The surface that this nanobody came to cover lay on a DNA-binding response regulator from the Terrabacteria group, whose sequence here may represent a single domain. It took in the strand at the target's amino terminus, one face of a nearby helix, and adjoining loops and strands, mixing hydrophobic side chains with polar groups.

Target sequence: MTATLNGEEIALTTREFSILDRLLSYPKQVFSRAQLMDEFWDSADAGNLRAVDVYITKLRQKLADCMDFDIVTVRGIGYKVVPR

Starting nanobody (VHH) sequence: QVQLVESGGGSVQAGGSLRLSCAASGTLSNVNAMGWFRQAPGKEREGVAALVTFADLTYYADSVKGRFTVSLDNAKNTVYLQMNSLKPEDTALYYCAAGRRLFALLRSADAWDYWGQGTQVTVSA

In silico complex, binder last:
């Protein structure tokens, strides 16, 4: 599956795509790192919540040219997408 | 309650082009995604292309990448599928879909809330 932002192809890994899809499906809803970890990582990887932060950083970098929404950090709670 | 009405299907020779339209009406405030699926005889329905209604972010199946373009006209609440360089393998019944949730995008039809009746596309060799 290929994603295009502003007419230009962007390369998303399966996990990056899945996280972005979840956030975009529920705009303004906060998802905790634990929720994202539970859904998109194996139980053997549980407990390394920093991995979620790494993927959010990668998404922000790949979506740097996006003018239509932001991935917002809700300090101490998690992440959400907010349409502009 | 969302109603989706497809149009623009038909017959075309390989290499040709068609543009499908899907006019959406009803309560659209909770619609965050629109897209196209297709089903050929004897095959399972598969995702073709989808977009996020509040951003210029689109998704394509690998089989149509570079040939098909999905777009949205917000003023008309109409999603389009421009199909270029058509192949006989593109022959199918094409369905418009709309939904609130995106996580099943082109991988699963079950996650989409609203469906049109479909429009036939036939590509002859």
């Amino acid at each position: 599956m290929t994603a295009t932002l502003n007419g230009e192809e962007i390369a998303l890994t399966t996990r990056e795509f899945s996280i972005l899809d979840r956030l975009l499906s529920y705009p303004k809803q906060v998802f905790s790192r634990a929720q994202l970890m539970d859904e998109f990582w194996d139980s053997a990887d549980a407990g390394n919540l920093r991995a979620v932060d790494v993927y959010i950083t990668k998404l922000r970098q790949k979506l740097a040219d996006c003018m239509d929404f932001d991935i917002v950090t809700v300090r101490g709670i998690g992440y959400k997408v907010v349409p502009r | 309650q969302v109603q989706l009405v497809e149009s623009g299907g038909g017959s075309v020779q390989a290499g040709g082009s068609l543009r499908l339209s899907c006019a959406a009406s009803g309560t659209l405030s909770n619609v965050n995604a629109m897209g196209w699926f297709r089903q050929a005889p004897g095959k399972e329905r598969e995702g073709v292309a989808a977009l996020v209604t509040f951003a210029d972010l689109t998704y394509y199946a690998d089989s149509v990448k570079g040939r098909f373009t999905v777009s949205l006209d917000n003023a008309k609440n109409t999603v389009y599928l421009q199909m270029n360089s058509l192949k006989p393998e593109d022959t199918a019944l094409y369905y418009c879909a709309a939904g609130r949730r995106l996580f099943a995008l082109l991988r699963s039809a079950d996650a989409w809330d609203y469906w049109g009746q479909g429009t036939q596309v036939t590509v002859s060799a």

Every structure and binding effect described here was computed, and none was measured. Residues were numbered sequentially along each chain, without an antibody numbering scheme. A script chose the replacements, and each mutant was built from and compared with the working design, meaning the best one so far. The starting nanobody could not be placed on the target with confidence.

The first mutant, carrying tyrosine 59 to tryptophan in CDR2 with leucine 106 to valine and arginine 107 to lysine in CDR3, was predicted to be little different from the starting design in binding. Trp59 only grazed the target's Met1 and Thr2, while Val106 and Lys107 found no lasting partner. Each replacement kept the general character of its side chain, and none made a substantial contact. The starting design was kept.

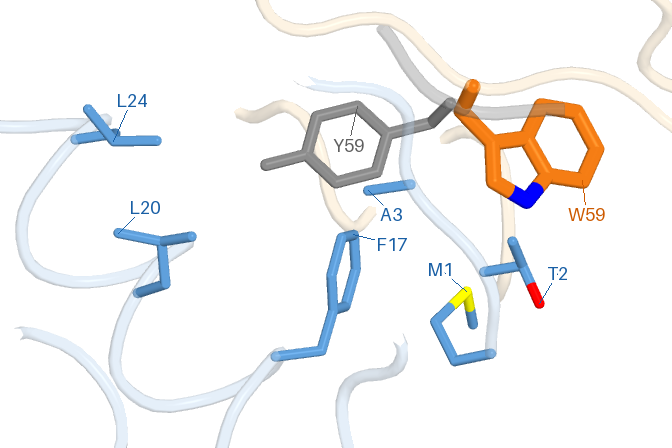
Tyrosine 59 to tryptophan near target Met1, Thr2 and Phe17, with the old side chain gray, the new one orange and target residues blue. In every panel, a dashed line is a polar contact in that particular model; the discussion ignores those that don't recur across predictions.

After threonine 58 to histidine in CDR2, the nanobody was predicted to hold the target far more tightly. It now had a defined placement, in which the backbone of His58 hydrogen-bonded to that of target Thr4, as neighboring strands do in a sheet. Threonine has the same backbone groups, so this bond alone did not explain the gain; histidine may have favored a conformation suited to pairing. This mutant became the working design.

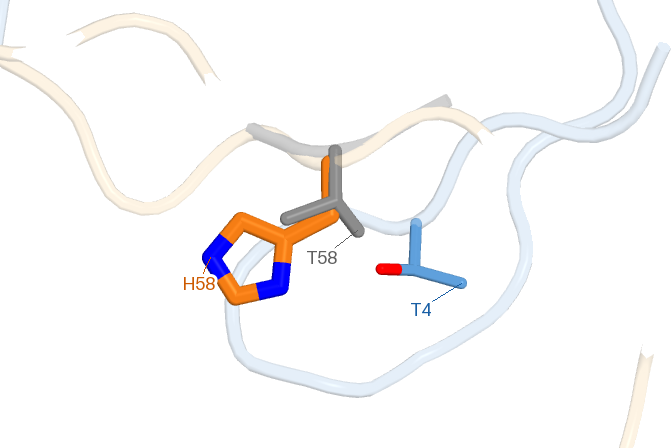
Threonine 58 to histidine beside target Thr4.

Modelling indicated that aspartate 56 to asparagine in CDR2, with alanine 104 to glycine and leucine 105 to methionine in CDR3, strengthened the interface. Asn56 kept the aspartate's contacts with target Asn6 and Asp68 and added a hydrogen bond to Asn6. Removing a negative charge near Asp68 may also have helped. Gly104, like the alanine, merely brushed target Asp21, and Met105 gave up the leucine's packing against target Phe17. The binder's Arg101 traded a hydrogen bond to target Tyr26 for contact with Ser25. All three replacements were carried forward, their separate contributions unknown.

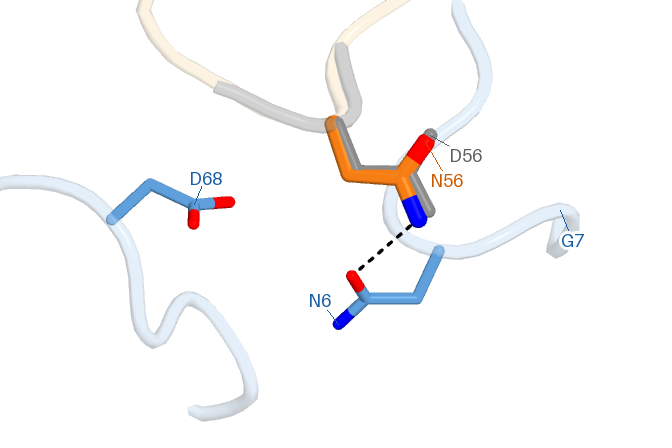
Aspartate 56 to asparagine with target Asn6, Gly7 and Asp68.

For tyrosine 59 to glutamine in CDR2, predicted affinity fell far below that of the working design. The tyrosine had rested against the target's Met1, Ala3 and Phe17, and without it the nanobody had no reliable placement. Since this was the only replacement, it suggested that a flexible polar amide could not stand in for the aromatic ring on that hydrophobic patch. Tyr59 stayed.

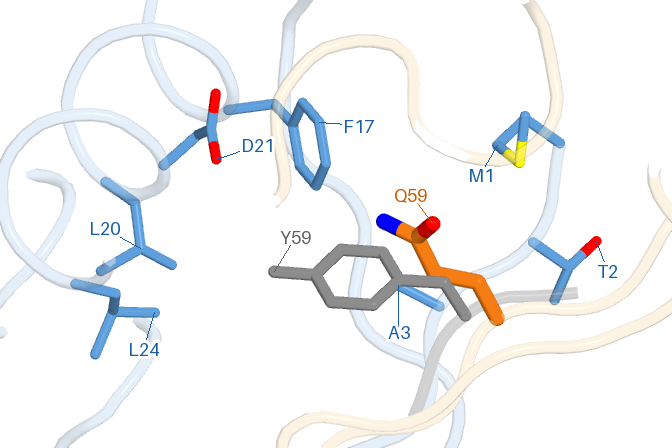
Tyrosine 59 to glutamine facing target Met1, Ala3 and Phe17.

The mutant with phenylalanine 54 to isoleucine in CDR2 and arginine 107 to histidine in CDR3 was expected to bind much worse, and was dropped. Phe54 had nestled among target Leu24, Pro27 and Pro83, whereas Arg107 had only skimmed target Met1 and Thr14. The new complex was too uncertain to read. Loss of the broad ring seemed the likelier cause, although the pair was not separated.

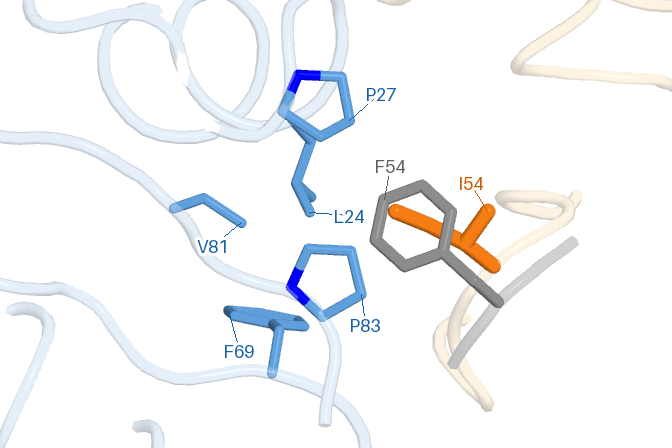
Phenylalanine 54 to isoleucine among target Leu24, Pro27 and Pro83.

Combining phenylalanine 54 to tyrosine with leucine 102 to threonine in CDR3 gave a stronger predicted binder than the working design. Tyr54 preserved the ring's contacts, reached target Phe69 as well, and hydrogen-bonded to the backbone of target Leu24. Thr102 only grazed target Ser25, where the leucine had made a backbone hydrogen bond and lain against Asp21, Leu24 and Ser25. A ring bearing a hydroxyl plausibly gained more than the shorter CDR3 side chain lost. Both replacements were kept.

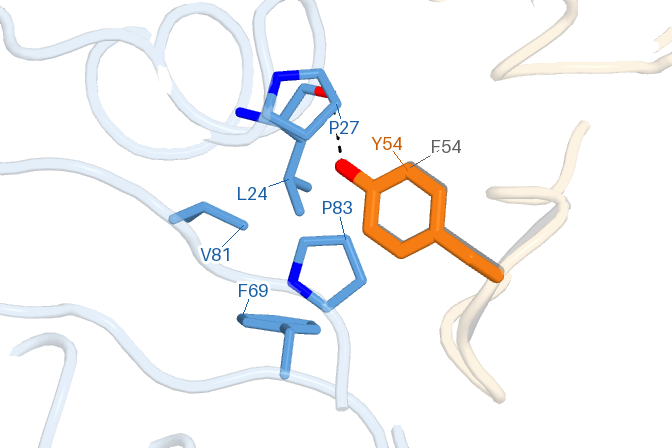
Phenylalanine 54 to tyrosine with target Leu24, Pro27, Phe69 and Pro83.

After alanine 55 to methionine and leucine 57 to isoleucine, both in CDR2, the computed hold on the target was far looser. Ala55 had sat against target Asp68 and Phe69, and Leu57 against target Leu5 and Phe69. No dependable arrangement emerged for the mutant. Methionine may have been too long for the alanine's space, or isoleucine's branch near the backbone may have disturbed the fit. Neither was retained.

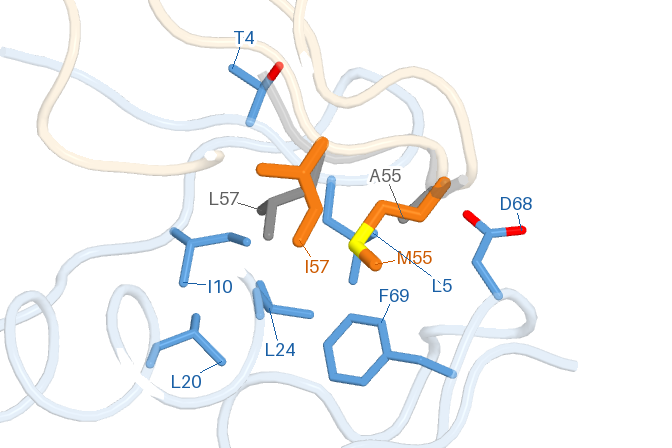
Alanine 55 to methionine and leucine 57 to isoleucine near target Leu5, Asp68 and Phe69.

In the model, histidine 58 to phenylalanine greatly weakened the interface. The backbone bond to target Thr4 survived, but the binder's Tyr60 lost its packing against that residue. New hydrogen bonds from CDR3 to target Asp21 and Ser25 did not compensate. These contacts hardly accounted for so large a decline, yet histidine had now outperformed both a small polar residue and a nonpolar ring, and it remained.

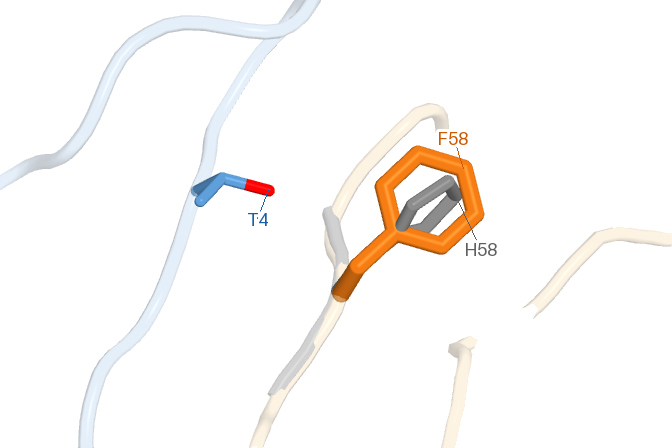
Histidine 58 to phenylalanine beside target Thr4.

With asparagine 32 to aspartate in CDR1, tyrosine 54 to asparagine and alanine 55 to tyrosine, predicted affinity declined steeply. Asn32 had touched target Pro27 and hydrogen-bonded to the backbone of Ser25, a bond that aspartate's side chain could not donate. The mutant also removed the ring at binder position 54 and added bulk at 55. Any of these could have explained why it lacked a settled position, and it was discarded.

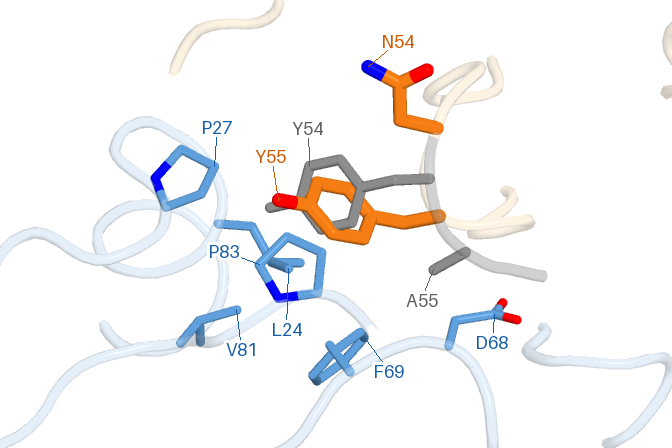
Tyrosine 54 to asparagine and alanine 55 to tyrosine near target Leu24, Pro27, Asp68 and Phe69.

The mutant pairing tyrosine 59 to aspartate with leucine 106 to valine was predicted to bind worse. Asp59 left the tyrosine's hydrophobic patch and only brushed target Thr2, while Val106 lost the leucine's contact with target Met1. The binder's Tyr60 and Asp62 also lost hydrogen bonds to the target's first two residues. A short, charged side chain probably suited this patch poorly, though the valine may have shared the blame. The working design stood.

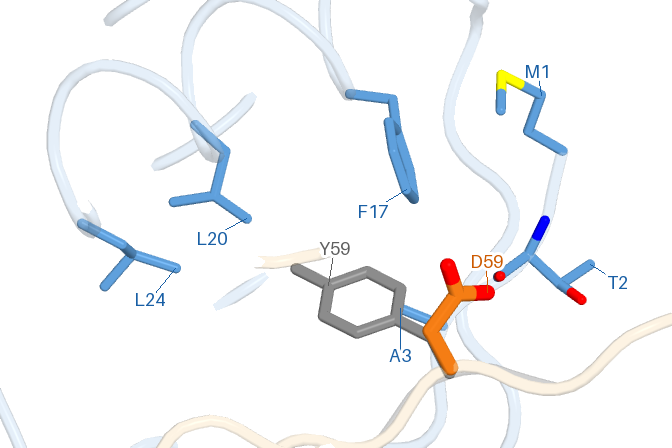
Tyrosine 59 to aspartate facing target Met1, Thr2, Ala3 and Phe17.

After asparagine 56 to leucine, along with phenylalanine 103 to methionine and glycine 104 to asparagine in CDR3, the nanobody was expected to grip far more loosely. Leu56 kept the backbone bonds but lost the asparagine's packing and extra hydrogen bond with target Asn6. Met103 extended the phenylalanine's contact with target Asp21 to Phe17 and Leu20, and gained a backbone bond to Asp21 as binder position 104 lost one. The binder's Arg101 also came near target Arg22. Lost polar contacts and repulsion between these like charges may have outweighed the added packing, and the mutant was set aside.

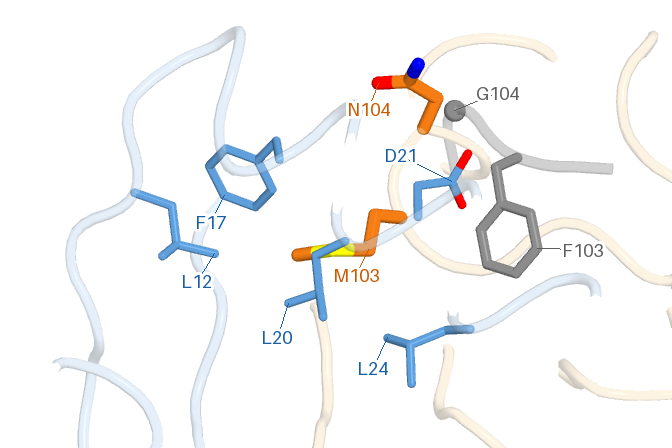
Phenylalanine 103 to methionine and glycine 104 to asparagine near target Phe17, Leu20 and Asp21, with the old binder laid onto the new pose.

Modelling showed tyrosine 54 to leucine, alanine 55 to tyrosine and arginine 107 to leucine severely weakening the interface, with no trustworthy placement left. In the working design, Arg107 by now lay against target Met1 and Phe17 and hydrogen-bonded to Ser18. Leucine could supply neither that side-chain bond nor the one made by Tyr54, and tyrosine at 55 again risked crowding. None was adopted.

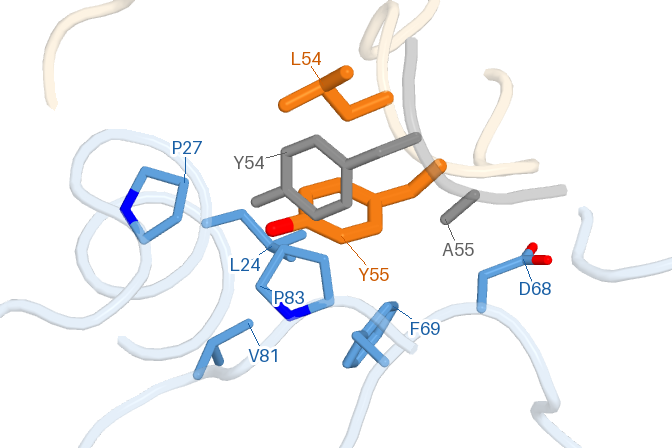
Tyrosine 54 to leucine and alanine 55 to tyrosine among target Leu24, Pro27, Asp68 and Phe69.

For alanine 55 to glycine, tyrosine 59 to histidine and phenylalanine 103 to alanine, computed affinity dropped sharply. Each shrank a side chain that had touched the target: Ala55 at Asp68 and Phe69, Tyr59 at the patch around Phe17, and Phe103 at Asp21. The combined loss of packing may have been why the binding arrangement became uncertain. The mutant was rejected.

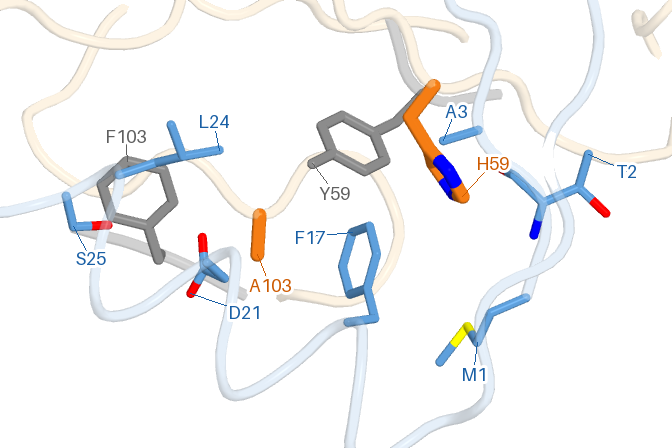
Tyrosine 59 to histidine and phenylalanine 103 to alanine near target Met1, Ala3, Phe17 and Asp21.

The mutant carrying tyrosine 54 to glycine, threonine 102 to isoleucine and phenylalanine 103 to aspartate was predicted to bind far worse, and could not be positioned reliably. Thr102 had made little contact, but glycine erased the well-engaged side chain of Tyr54, and aspartate put a negative charge where Phe103 had met target Asp21. Either seemed a plausible cause, and the working design was unchanged.

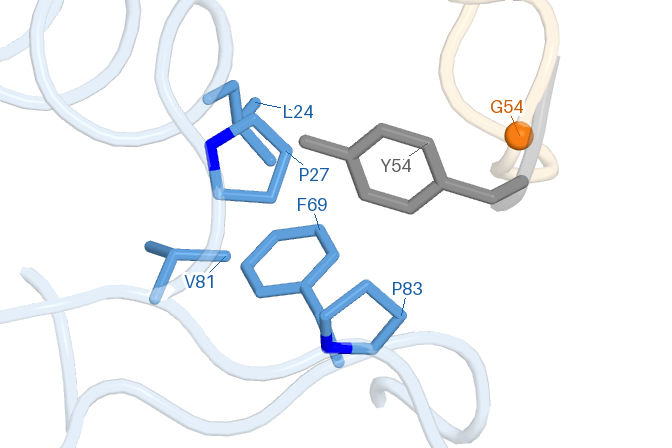
Tyrosine 54 to glycine with target Leu24, Pro27, Phe69 and Pro83.

Threonine 102 to glycine, phenylalanine 103 to histidine and alanine 111 to glycine, all in CDR3, made a stronger predicted binder. Gly102 lightly touched target Asp21 and Ser25, His103 met Asp21 less closely than the phenylalanine had, and binder position 111 had no persistent contact before or after. The contacts did not explain the gain, although glycines might have let the loop settle with less strain. All three entered the working design.

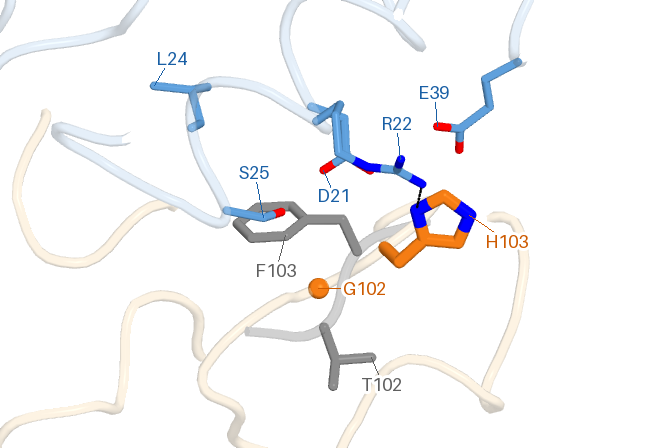
Threonine 102 to glycine and phenylalanine 103 to histidine near target Asp21 and Ser25.

After alanine 55 to valine, leucine 57 to phenylalanine and tyrosine 59 to glutamate, the modelled grip was much looser. Val55 kept the alanine's partners, and Phe57 pressed into a broad hydrophobic area including target Leu5, Ile10, Phe17 and Leu20, whereas the leucine by then made only light contacts. Glu59 still met target Met1 and Phe17 but lost Ala3, and the binder's Tyr54 parted from target Phe69. A charge on a nonpolar patch, or displacement by the bulkier residues, may have cost more than the new packing returned. The mutant was not kept.

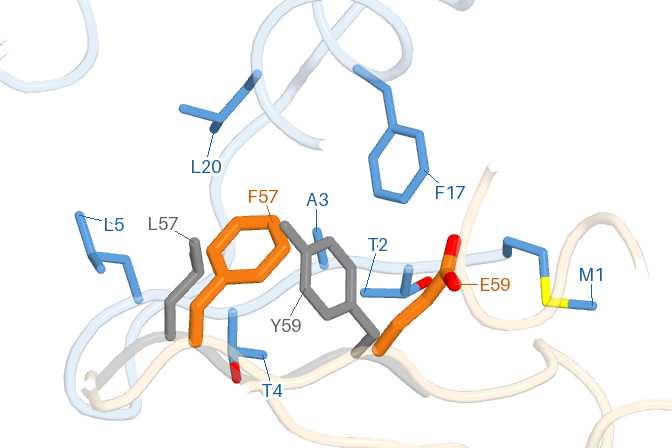
Leucine 57 to phenylalanine and tyrosine 59 to glutamate facing target Met1, Ala3, Leu5 and Phe17.

According to the model, asparagine 32 to tyrosine, histidine 58 to phenylalanine and glycine 104 to serine weakened the interface greatly. Tyr32 exchanged the asparagine's bond to the target backbone for packing against Leu24 and Ser25 and another hydrogen bond to Ser25. Phe58 still paired with target Thr4, but Ser104 lost the glycine's backbone bond to target Asp21. Phe58 had been very unfavorable alone, which made it a likely contributor. All three were dropped.

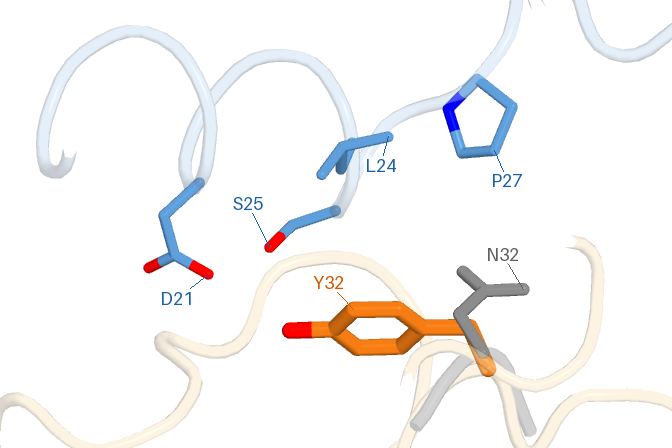
Asparagine 32 to tyrosine beside target Leu24, Ser25 and Pro27.

With tyrosine 54 to glycine and glycine 102 to serine, predicted affinity lay far below that of the working design, and no credible complex was obtained. Gly102 had only skimmed target Asp21 and Ser25, so loss of the tyrosine's packing and hydrogen bond was the simpler explanation, though serine might also have constrained the loop. The working design was retained.

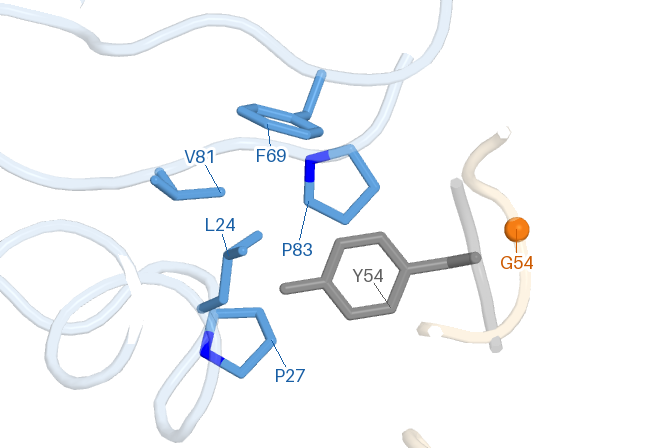
Tyrosine 54 to glycine among target Leu24, Pro27, Phe69 and Pro83.

The best design overall was the one formed when Gly102, His103 and Gly111 joined the earlier Tyr54, Asn56, His58, Gly104 and Met105. It was predicted to bind far better than the starting nanobody, through a confidently modelled interface.

Final nanobody sequence: QVQLVESGGGSVQAGGSLRLSCAASGTLSNVNAMGWFRQAPGKEREGVAALVTYANLHYYADSVKGRFTVSLDNAKNTVYLQMNSLKPEDTALYYCAAGRRGHGMLRSADGWDYWGQGTQVTVSA

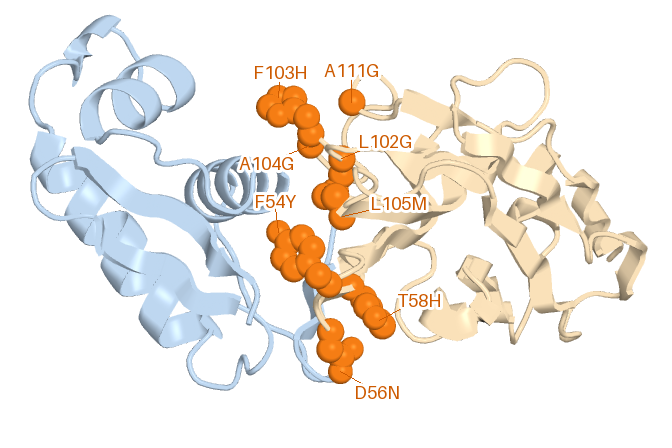
The whole final complex, with the target pale blue, the binder pale orange and side chains that differ from the start as orange spheres.

The predictions favored a binder that paired its backbone with the target's amino-terminal stretch: Asn56, His58 and Tyr60 of the nanobody met Asn6, Thr4 and Thr2 of the target, respectively. Side chains mattered along this stretch too, with histidine preferred at 58 and, on less direct evidence, a neutral amide at 56. Two binder tyrosines appeared to anchor the pairing, Tyr59 on target Met1, Ala3 and Phe17, and Tyr54 among target Leu24, Pro27, Phe69 and Pro83. Alanine was favored at binder position 55, although its alternatives were never tried alone.

Around this core, the binder's Asn32 bonded to the backbone of target Ser25, its framework Asp62 bonded to target Met1 and Thr2, and its Lys65 formed a salt bridge with target Glu9. In CDR3, Arg100 and Arg101 lay against target Tyr26, residues 105 to 107 covered target Met1 and Phe17, and the favored combinations had glycines at 102 and 104 beside the helix. The predictions argued against removing the binder's ring at 54, adding bulk at 55, placing phenylalanine at 58, or putting an amide or acid at 59. Extra hydrophobic contact elsewhere did not rescue mutants that disturbed this CDR2 core.